An antibody Fv against molybdenum cofactor guanylyltransferase

The target is molybdenum cofactor guanylyltransferase from Collibacillus ludicampi: MGSPKALLPFAGRPLIAHLAERMLRLTDDVVVVTNEAERYHFLQNVRFQADLFPGQGPLAGVQAGLQQIRHEQAWVLGCDLPFVSVDILHRIGKIACEKQADAVIPYDETREYPVMAVYSKRTQQIAYELLRRRENRMRGFISVLTDRGFQIHRVSTEQFRDVDHRLLSFFNMNTPDDYRMALSLWDTFANGL

The starting binder has a heavy and a light variable domain: VH: EVQLVESGGGLVQPGGSLRLSCAASGYTISDYPMNWVRQAPGKGLEWMGWIFNNPEYTIYADSVKGRFTFSLDTSKSTAYLQMNSLRAEDTAVYYCARGSHEGYFDYWGQGTLVTVSS VL: DIQMTQSPSSLSASVGDRVTITCKASQNIKKYLAWYQQKPGKAPKALIYSASNLVSGVPYRFSGSGSGTDFTLTISSLQPEDFATYYCQQYKSTPFTFGQGTKVEIK

In silico complex, binder last:
């Protein structure tokens, strides 16, 4: 494996450092799920948790994080969203609280964003069961939650254009070209995050 | 203890090529950006670019883009600077410098002199 | 590109003097500014990062201040070992850029 995307520099600092600072503005209970905690010892005021199911993708991280949080709901954020907005996270958190939802998942006309979402702590039990069976896809997890009567709220990304006109919060950085594009945009759009 | 040691500097003719090495010890070289900075005799510092872990994560300053190439050999804990099509204005002391996780350059090598002269 | 302009370009001072060096950025760089000290024939050494944070092991007589576009390095009581050239550097955006340098000389 190459270097984790979490360590890619923005303004000379690792992406995960920027993301942790944003999450700390929302809550003082921030959990970084990694099996390589020593690589991230530079992060302040966060807790580290290894997952129980190494190699099983993002669902393993979601399960471990949800098990460790102190509250009934948590924001779940992937490390490939350089422009994630605190304002948008706050809004989906409000929806989750007001609806007492088990998940609040943004969507657009092409996809869902299951790792820029809110999940209830009790959903980790379903994630644990699926991971034991090596059923580790996020889509499958959400499907099982729906089938078992969990409250799933999907919210259109279009409703966030008043605070994020270009919807950069949902920009996924997957390739080196994506990183170069993110760098070119950083000077203009990262200041308000 | 983190230590960076450059080598490979010397005299080269205009149009020539040279490869510099930066041997790193005391840390995992792929966890931090490696920056290259040069200083012409009696002049200030010029940032030339960085490489992070994977050659596809490189940034070059415009003055060297297309002529210089950064690379890493993680098994040898060594960064390389390949310089091609050298010009007289490339005469400088060349430093490697580690990018800290706070963004500043926390460890520097001693520098190696490259002189481009006919 | 973000241009960094230092002033003065050189100064003469005596041991014990209070010295200030300024650095101006052509654009808002928030707090992403570092100060480096370089003695003749040596590599630069970091003194200050994030505009005001002292690098571990650097004497407390060094301090930094400022944000946005205007930054200051202060040496509260100059010592014999502080005669050197000082550079500011922005690391908000690539290309990272340095000031032209300020040479501090013995009076």
């Amino acid at each position: 494996m190459g270097s984790p995307k979490a360590l890619l520099p923005f303004a000379g600092r690792p992406l995960i450092a920027h993301l942790a600072e944003r999450m700390l503005r929302l809550t003082d209970d921030v959990v970084v799920v990694t099996n390589e905690a020593e690589r991230y010892h530079f992060l302040q005021n966060v807790r580290f948790q290894a997952d129980l199911f190494p190699g099983q993708g993002p669902l393993a991280g979601v399960q471990a994080g949800l098990q460790q949080i102190r509250h009934e709901q948590a924001w779940v954020l992937g490390c490939d969203l350089p422009f994630v907005s605190v304002d948008i996270l706050h809004r989906i958190g409000k929806i989750a609280c007001e609806k007492q939802a088990d998940a609040v998942i943004p969507y657009d006309e092409t996809r869902e964003y299951p790792v820029m979402a809110v999940y209830s702590k009790r959903t980790q039990q379903i994630a644990y069961e699926l991971l034991r069976r090596r059923e580790n896809r996020m889509r499958g997890f959400i499907s099982v939650l729906t089938d078992r009567g969990f409250q799933i709220h999907r919210v259109s990304t279009e409703q966030f254009r008043d605070v994020d006109h270009r919807l950069l919060s949902f920009f996924n950085m997957n390739t080196p070209d994506d990183y170069r594009m993110a760098l070119s945009l950083w000077d203009t759009f990262a200041n308000g995050l | 203890e983190v230590q960076l040691v450059e080598s490979g500097g010397g005299l080269v003719q205009p149009g020539g090529s040279l490869r510099l090495s930066c041997a790193a010890s005391g840390y995992t070289i792929s966890d931090y950006p490696m920056n290259w900075v040069r200083q012409a005799p009696g002049k200030g510092l010029e940032w030339m670019g960085w490489i992070f872990n994977n050659p596809e994560y490189t940034i070059y300053a415009d003055s060297v883009k297309g002529r210089f190439t950064f690379s890493l050999d993680t098994s040898k804990s060594t960064a390389y600077l390949q310089m091609n099509s050298l010009r007289a204005e490339d005469t400088a002391v060349y430093y490697c410098a580690r990018g800290s996780h706070e963004g500043y350059f926390d460890y520097w090598g001693q520098g190696t002199l490259v002189t481009v002269s006919s | 590109d973000i241009q960094m302009t230092q002033s003065p370009s050189s100064l003469s001072a005596s041991v014990g003097d209070r010295v200030t060096i300024t650095c101006k950025a052509s654009q808002n760089i928030k707090k992403y500014l570092a100060w480096y000290q370089q003695k003749p024939g040596k590599a630069p050494k970091a003194l200050i990062y994030s505009a005001s944070n002292l690098v571990s092991g650097v004497p407390y007589r060094f301090s930094g201040s400022g944000s946005g576009t205007d930054f200051t390095l202060t040496i509260s009581s100059l010592q014999p070992e502080d005669f050197a050239t000082y550079y500011c550097q922005q690391y908000k955006s690539t290309p990272f850029t340095f000031g032209q340098g300020t040479k501090v000389e013995i009076k």

Numbering is sequential along each chain. Binder residues are marked heavy or light, and unmarked residues belong to the target. All structures and binding outcomes here are computed predictions, not measurements.

The site combines loops near the target's N-terminus with a helical stretch near its C-terminus. At the start, heavy P33, heavy W50 and heavy F52 gather around P9, while heavy Y57 and heavy I59 reach the helical residues P176, Y179 and L183. Heavy H101 lies against P14 and F42, and heavy D31 forms a salt bridge with R39. Light Y32 rests on A11, and light K92 and light S93 make polar contacts with D187. Each step is compared with the parent sequence, the best design up to that point.

Step 1, heavy E56M + heavy Y57H, is predicted to impair binding. In the parent, heavy E56 only grazes P176 and R180, whereas the ring of heavy Y57 packs against L8, P176 and Y179. The variant has no reliable pose, so its contacts are unknown and neither swap can be singled out. Both are dropped.

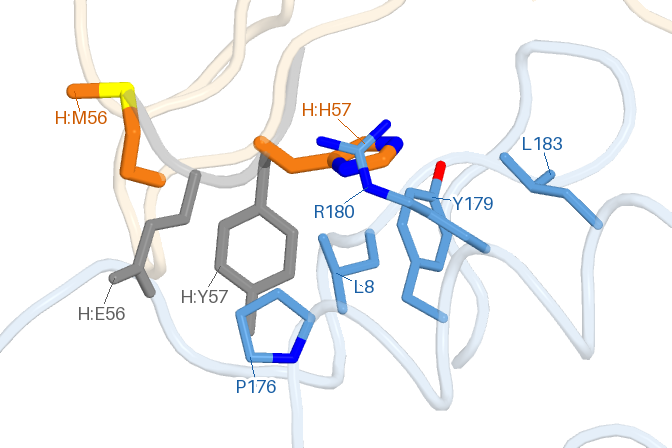
Heavy E56M + heavy Y57H laid onto the parent's pose near L8, P176, Y179 and R180, with old side chains gray, new ones orange and target residues blue. Only one of the repeated predictions is pictured each time, with dashes for its possible hydrogen bonds; the description keeps to bonds found in a majority of the models.

Step 2 tries heavy D31E + heavy E56V, which also impairs predicted binding. Glutamate keeps the charge that heavy D31 offers R39 but adds a carbon, which might misplace the salt bridge. Valine removes a charge near R180. The model cannot place this variant with confidence, so the cause stays open and the parent stands.

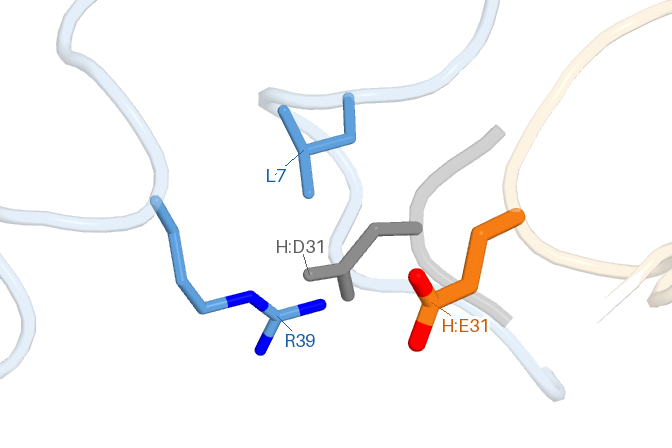
Heavy D31E with target residues L7 and R39.

In step 3, heavy Y57E + heavy E102V leaves predicted binding about the same. Glutamate at heavy 57 still packs on L8 and Y179, and trades P176 for a hydrogen bond to S3. Heavy 102 remains marginal, brushing R13. The light chain loses its bonds to D187, while light Y32 moves from A11 to R13 and light F96 takes up A11. Gains and losses seem to cancel, and the pair is not kept.

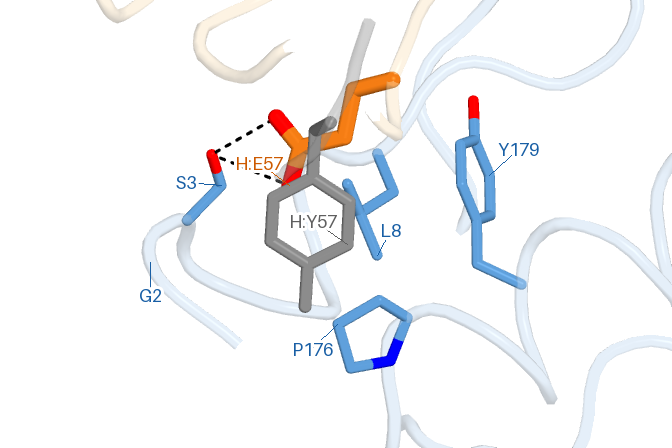
Heavy Y57E among S3, L8, P176 and Y179.

Step 4, heavy G103Q + light Y32F, is predicted to impair binding severely and is discarded. Heavy G103, in CDR-H3, skims A11, G12 and R13, so a glutamine there may lack room. Light Y32, which rests on A11, loses only its hydroxyl. Crowding is a plausible cause, but there is no dependable pose to check it against.

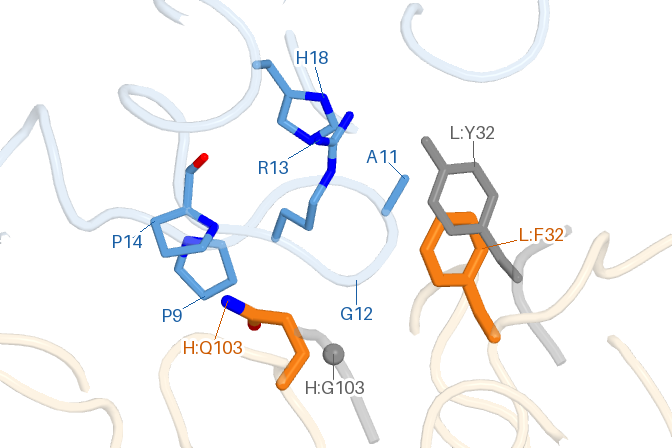
Heavy G103Q + light Y32F beside A11, G12, R13 and P14.

Step 5 makes the single swap heavy P33I, and predicted binding is impaired. The proline in CDR-H1 packs on P9. Isoleucine is also nonpolar, but it is bulkier and frees the backbone from proline's ring. With no trustworthy pose, contacts cannot explain why it fails in this background. The parent keeps its proline.

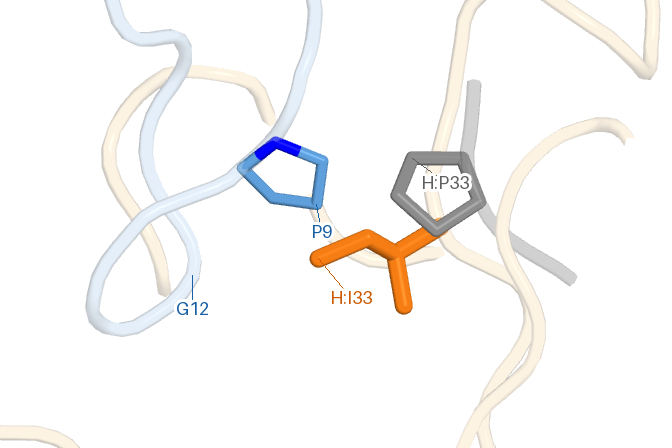
Heavy P33I next to P9 and G12.

Heavy E102D, in step 6, makes no appreciable difference to predicted binding. Both acids sit at the fringe of G12 and R13, and neither forms a salt bridge with the arginine. Shortening so loosely engaged a side chain apparently costs nothing, and the parent is unchanged.

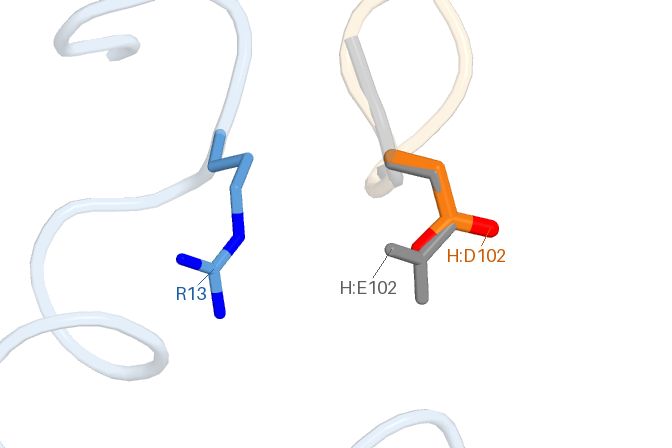
Heavy E102D near R13.

Step 7, heavy P33A + light P95R, is predicted to improve binding. Alanine makes less contact with P9 than proline does, and light 95 has no lasting target contact before or after. The gains appear elsewhere: light K30 hydrogen-bonds to the backbone of N191, and light Y32 leaves A11 to pack on and bond with R13. Light K92 gives up its salt bridge with D187. Removing two prolines may let the loops settle differently, though neither swap can take the credit alone. The variant becomes the parent sequence.

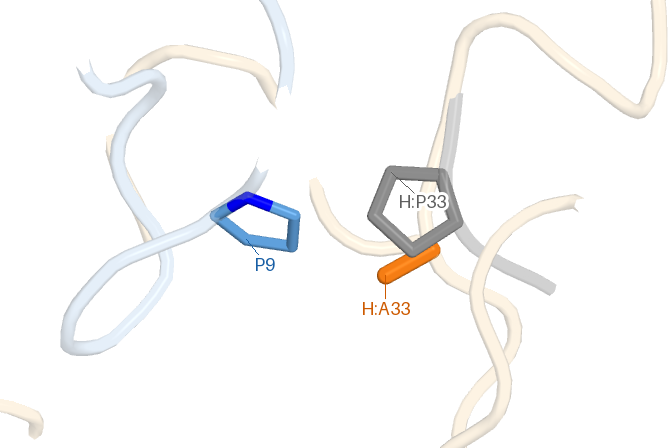
Heavy P33A facing P9.

With heavy A33I + light K92R, step 8 is predicted to improve binding further. Isoleucine packs on P9 and G12, where alanine hardly reaches P9. Arginine retains the lysine's hydrogen bond to N191, adds one to the backbone of D187 and packs on A190 and N191, as suits a broad group with several donors. Light N28 and light K30 gain bonds to N191 and L193, while some heavy-chain packing on L7, Y179 and L183 is lost. Both swaps are carried forward. The same isoleucine is unfavorable in step 5, so either its value depends on context or the arginine outweighs its cost.

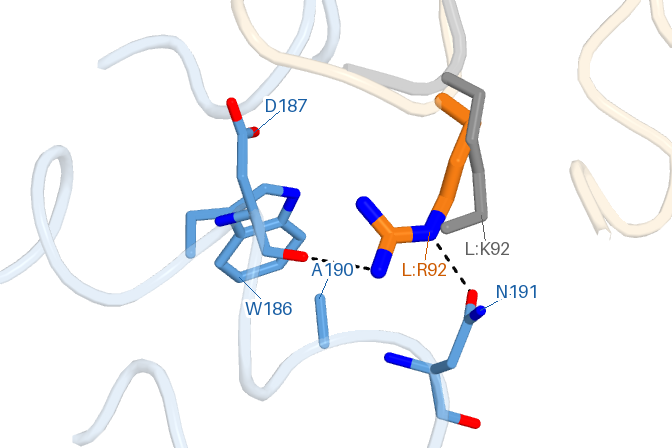
Light K92R with W186, D187, A190 and N191.

A large impairment of binding is predicted in step 9, for heavy G103P + light R92L. Proline presses on G12 and R13, which glycine merely skims. Leucine still packs on N191, but its side chain cannot make the arginine's hydrogen bonds. The bonds from light N28 and light K30 to N191 and L193 disappear too. Crowding and lost polar contacts could each contribute, and the pair is rejected.

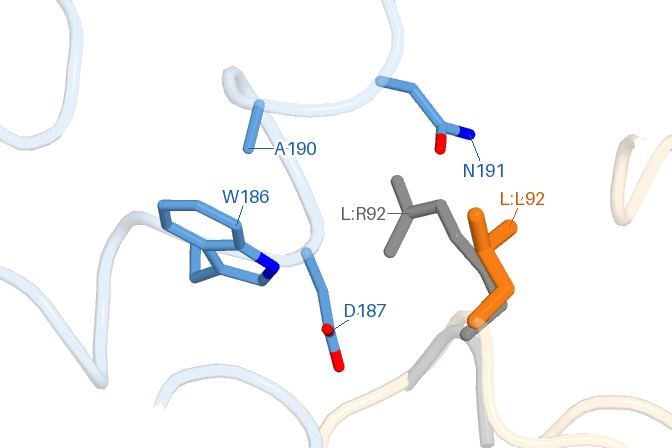
Light R92L with W186, D187, A190 and N191.

Step 10 repeats heavy E102D on the current parent, and predicted binding holds level. Glutamate brushes R13 and F42, and aspartate only R13. Such faint contacts seem to count for little, and the glutamate stays.

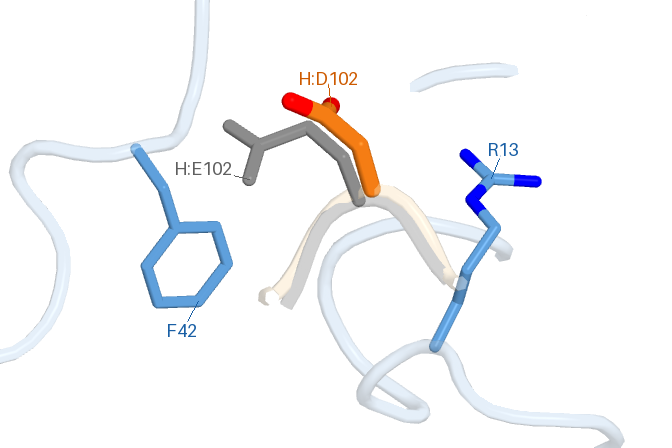
Heavy E102D near R13 and F42.

In step 11, heavy I33V + light Y32L has essentially no effect on predicted binding. The smaller valine keeps P9 but loses G12. Leucine gives up the tyrosine's packing on R13 and its hydrogen bonds to R13 and E21, and light K31 loses a salt bridge with E21. Meanwhile heavy W50, heavy F52 and heavy E56 gain packing on Y179, L7 and P176, which may compensate. The tyrosine's contacts look replaceable, but the pair is not adopted.

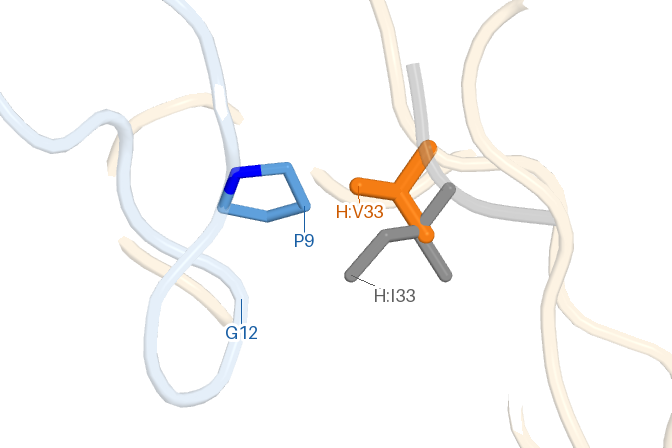
Heavy I33V next to P9 and G12.

Step 12, light T94S, is predicted to improve binding. Threonine in CDR-L3 packs on W186 and D187 and hydrogen-bonds to D187. Serine, one methyl group smaller, bonds instead to the backbone of A11, in the target's N-terminal loop. Heavy F52 gains L7 and heavy E56 gains P176, although CDR-L1 loses bonds to R13, E21 and L193. The credit belongs to this one swap, and the likely reason is that a small hydroxyl side chain seats the binder better on that loop. This is the new parent sequence.

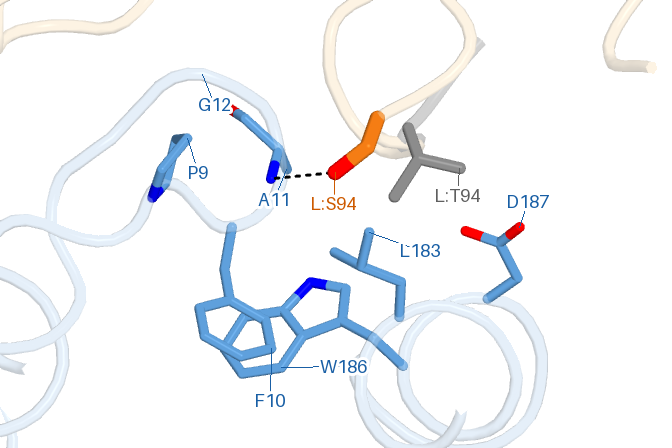
Light T94S between A11 and the helical residues L183, W186 and D187.

For step 13, heavy D31R + heavy N53M, the prediction is sharply impaired binding. The salt bridge with R39 gives way to two positive charges side by side. Methionine loses the asparagine's hydrogen bond to S3, and although heavy N54 picks up backbone bonds there, packing on L7, P9 and P176 is lost. Repulsion is a likely contributor, though it is not tested alone. Neither swap is kept.

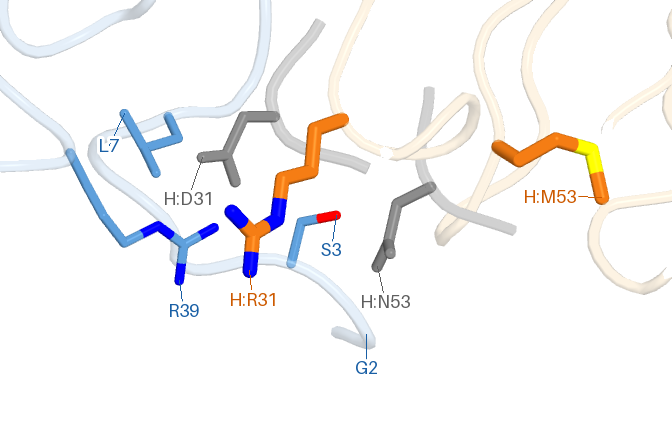
Heavy D31R + heavy N53M with S3, L7 and R39.

Step 14, light R92K + light S94I, is predicted to impair binding. Lysine holds on to N191 but lacks the arginine's bonds to the backbone of W186 and D187. Isoleucine packs on A11, L183 and W186 and makes a backbone bond to D187, but loses the serine's bond to A11. CDR-L1 regains R13 and E21, while the heavy chain loses packing on L7, P9 and P176. Extra bulk at light 94 may pull the fit away from the heavy chain, consistent with step 12. The parent stands.

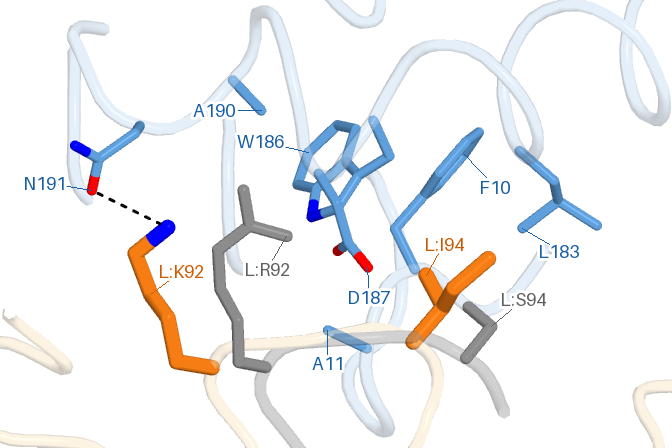
Light R92K + light S94I among A11, L183, W186, D187 and N191.

Predicted binding is about unchanged by heavy E102D + light N53S in step 15. Either acid only grazes R13, and light 53, in CDR-L2, makes no sustained contact as asparagine or serine. Both positions appear peripheral, and the swaps are set aside.

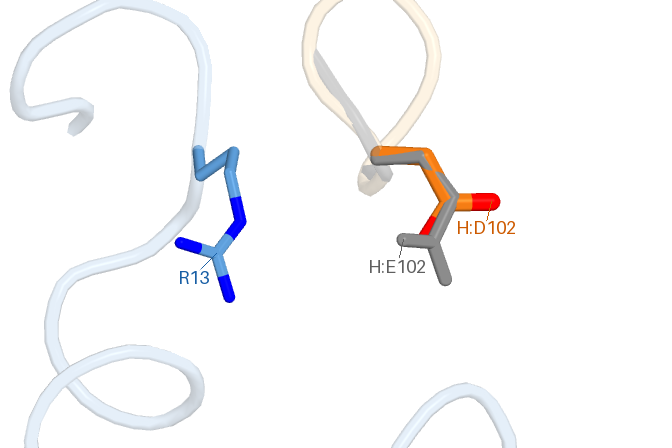
Heavy E102D beside R13.

Step 16, heavy H101G + light K30N, is predicted to impair binding greatly. The histidine ring packs on P14 and F42, whereas glycine leaves only faint contact with R13 and P14. The long lysine packs on N191 and bonds to its backbone, and the shorter asparagine loses touch with the target. Two anchors go at once, so their shares of the loss are unknown. The variant is dropped.

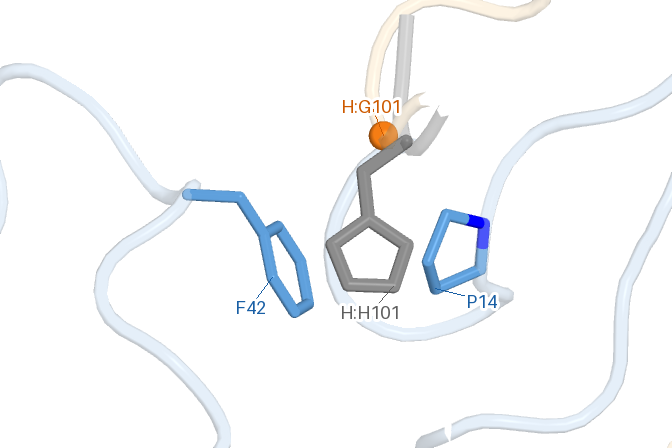
Heavy H101G facing P14 and F42.

Heavy G103L, in step 17, strongly impairs predicted binding and is not kept. Leucine pushes against P9, G12 and R13, and the pose shifts. New contacts form with P4, but heavy I33 loses G12, heavy F52 loses P9 and heavy N53 loses its bond to S3. This lone swap suggests there is little room for a side chain at heavy 103, which also fits the glutamine and proline variants.

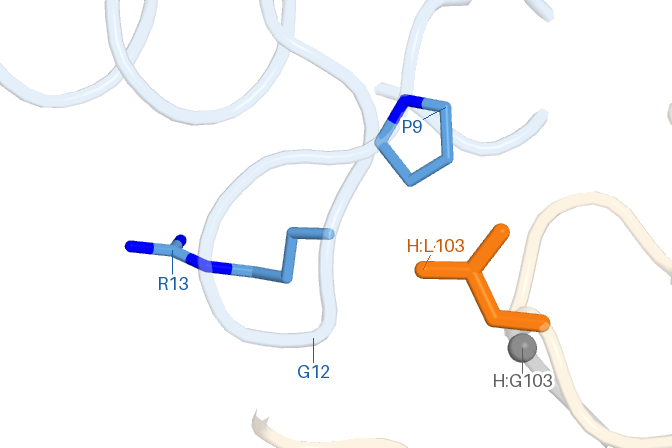
Heavy G103L with P9, G12 and R13, the parent laid onto the variant's pose.

The best design overall comes from step 12. It differs from the start by heavy P33I + light K92R + light T94S + light P95R, has a confidently modelled interface and is predicted to bind far better.

Its sequence is: VH: EVQLVESGGGLVQPGGSLRLSCAASGYTISDYIMNWVRQAPGKGLEWMGWIFNNPEYTIYADSVKGRFTFSLDTSKSTAYLQMNSLRAEDTAVYYCARGSHEGYFDYWGQGTLVTVSS VL: DIQMTQSPSSLSASVGDRVTITCKASQNIKKYLAWYQQKPGKAPKALIYSASNLVSGVPYRFSGSGSGTDFTLTISSLQPEDFATYYCQQYRSSRFTFGQGTKVEIK

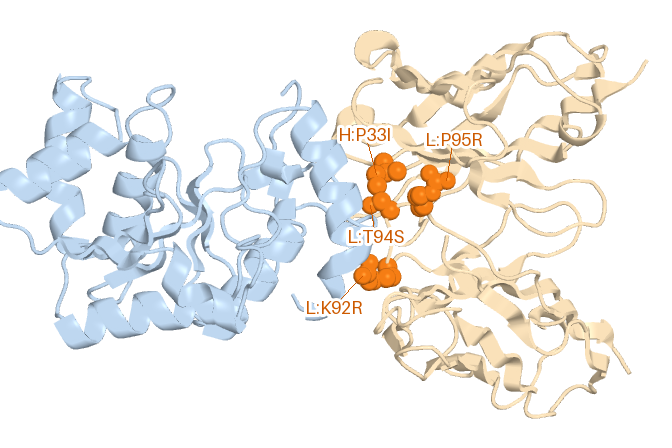
The final complex, with the target pale blue, the binder pale orange and side chains that differ from the start as orange spheres.

On the heavy chain, the predictions favor nonpolar packing around L7, L8, P9 and G12, supplied by heavy I33, heavy W50 and heavy F52, with heavy Y57 and heavy I59 covering the neighboring helix. They also favor keeping an acid at heavy 31 opposite R39, a hydrogen-bonding residue at heavy 53 beside S3, a ring at heavy 101 against P14 and F42, and glycine at heavy 103.

On the light chain, they favor hydrogen bonds, often to the target's backbone: light R92 to W186, D187 and N191, light K30 to N191, light S93 to D187, and a small serine at light 94 to A11. Light R95 belongs to the favored background despite having no steady contact. Heavy 102, light 32 and light 53 appear more tolerant. Many of these preferences rest on paired swaps, and the best isolated evidence is for light S94 and heavy G103. The predictions argue against bulk at those two positions, positive charge facing R39, and side chains at light 30 and light 92 that cannot reach or bond to the target's C-terminal stretch.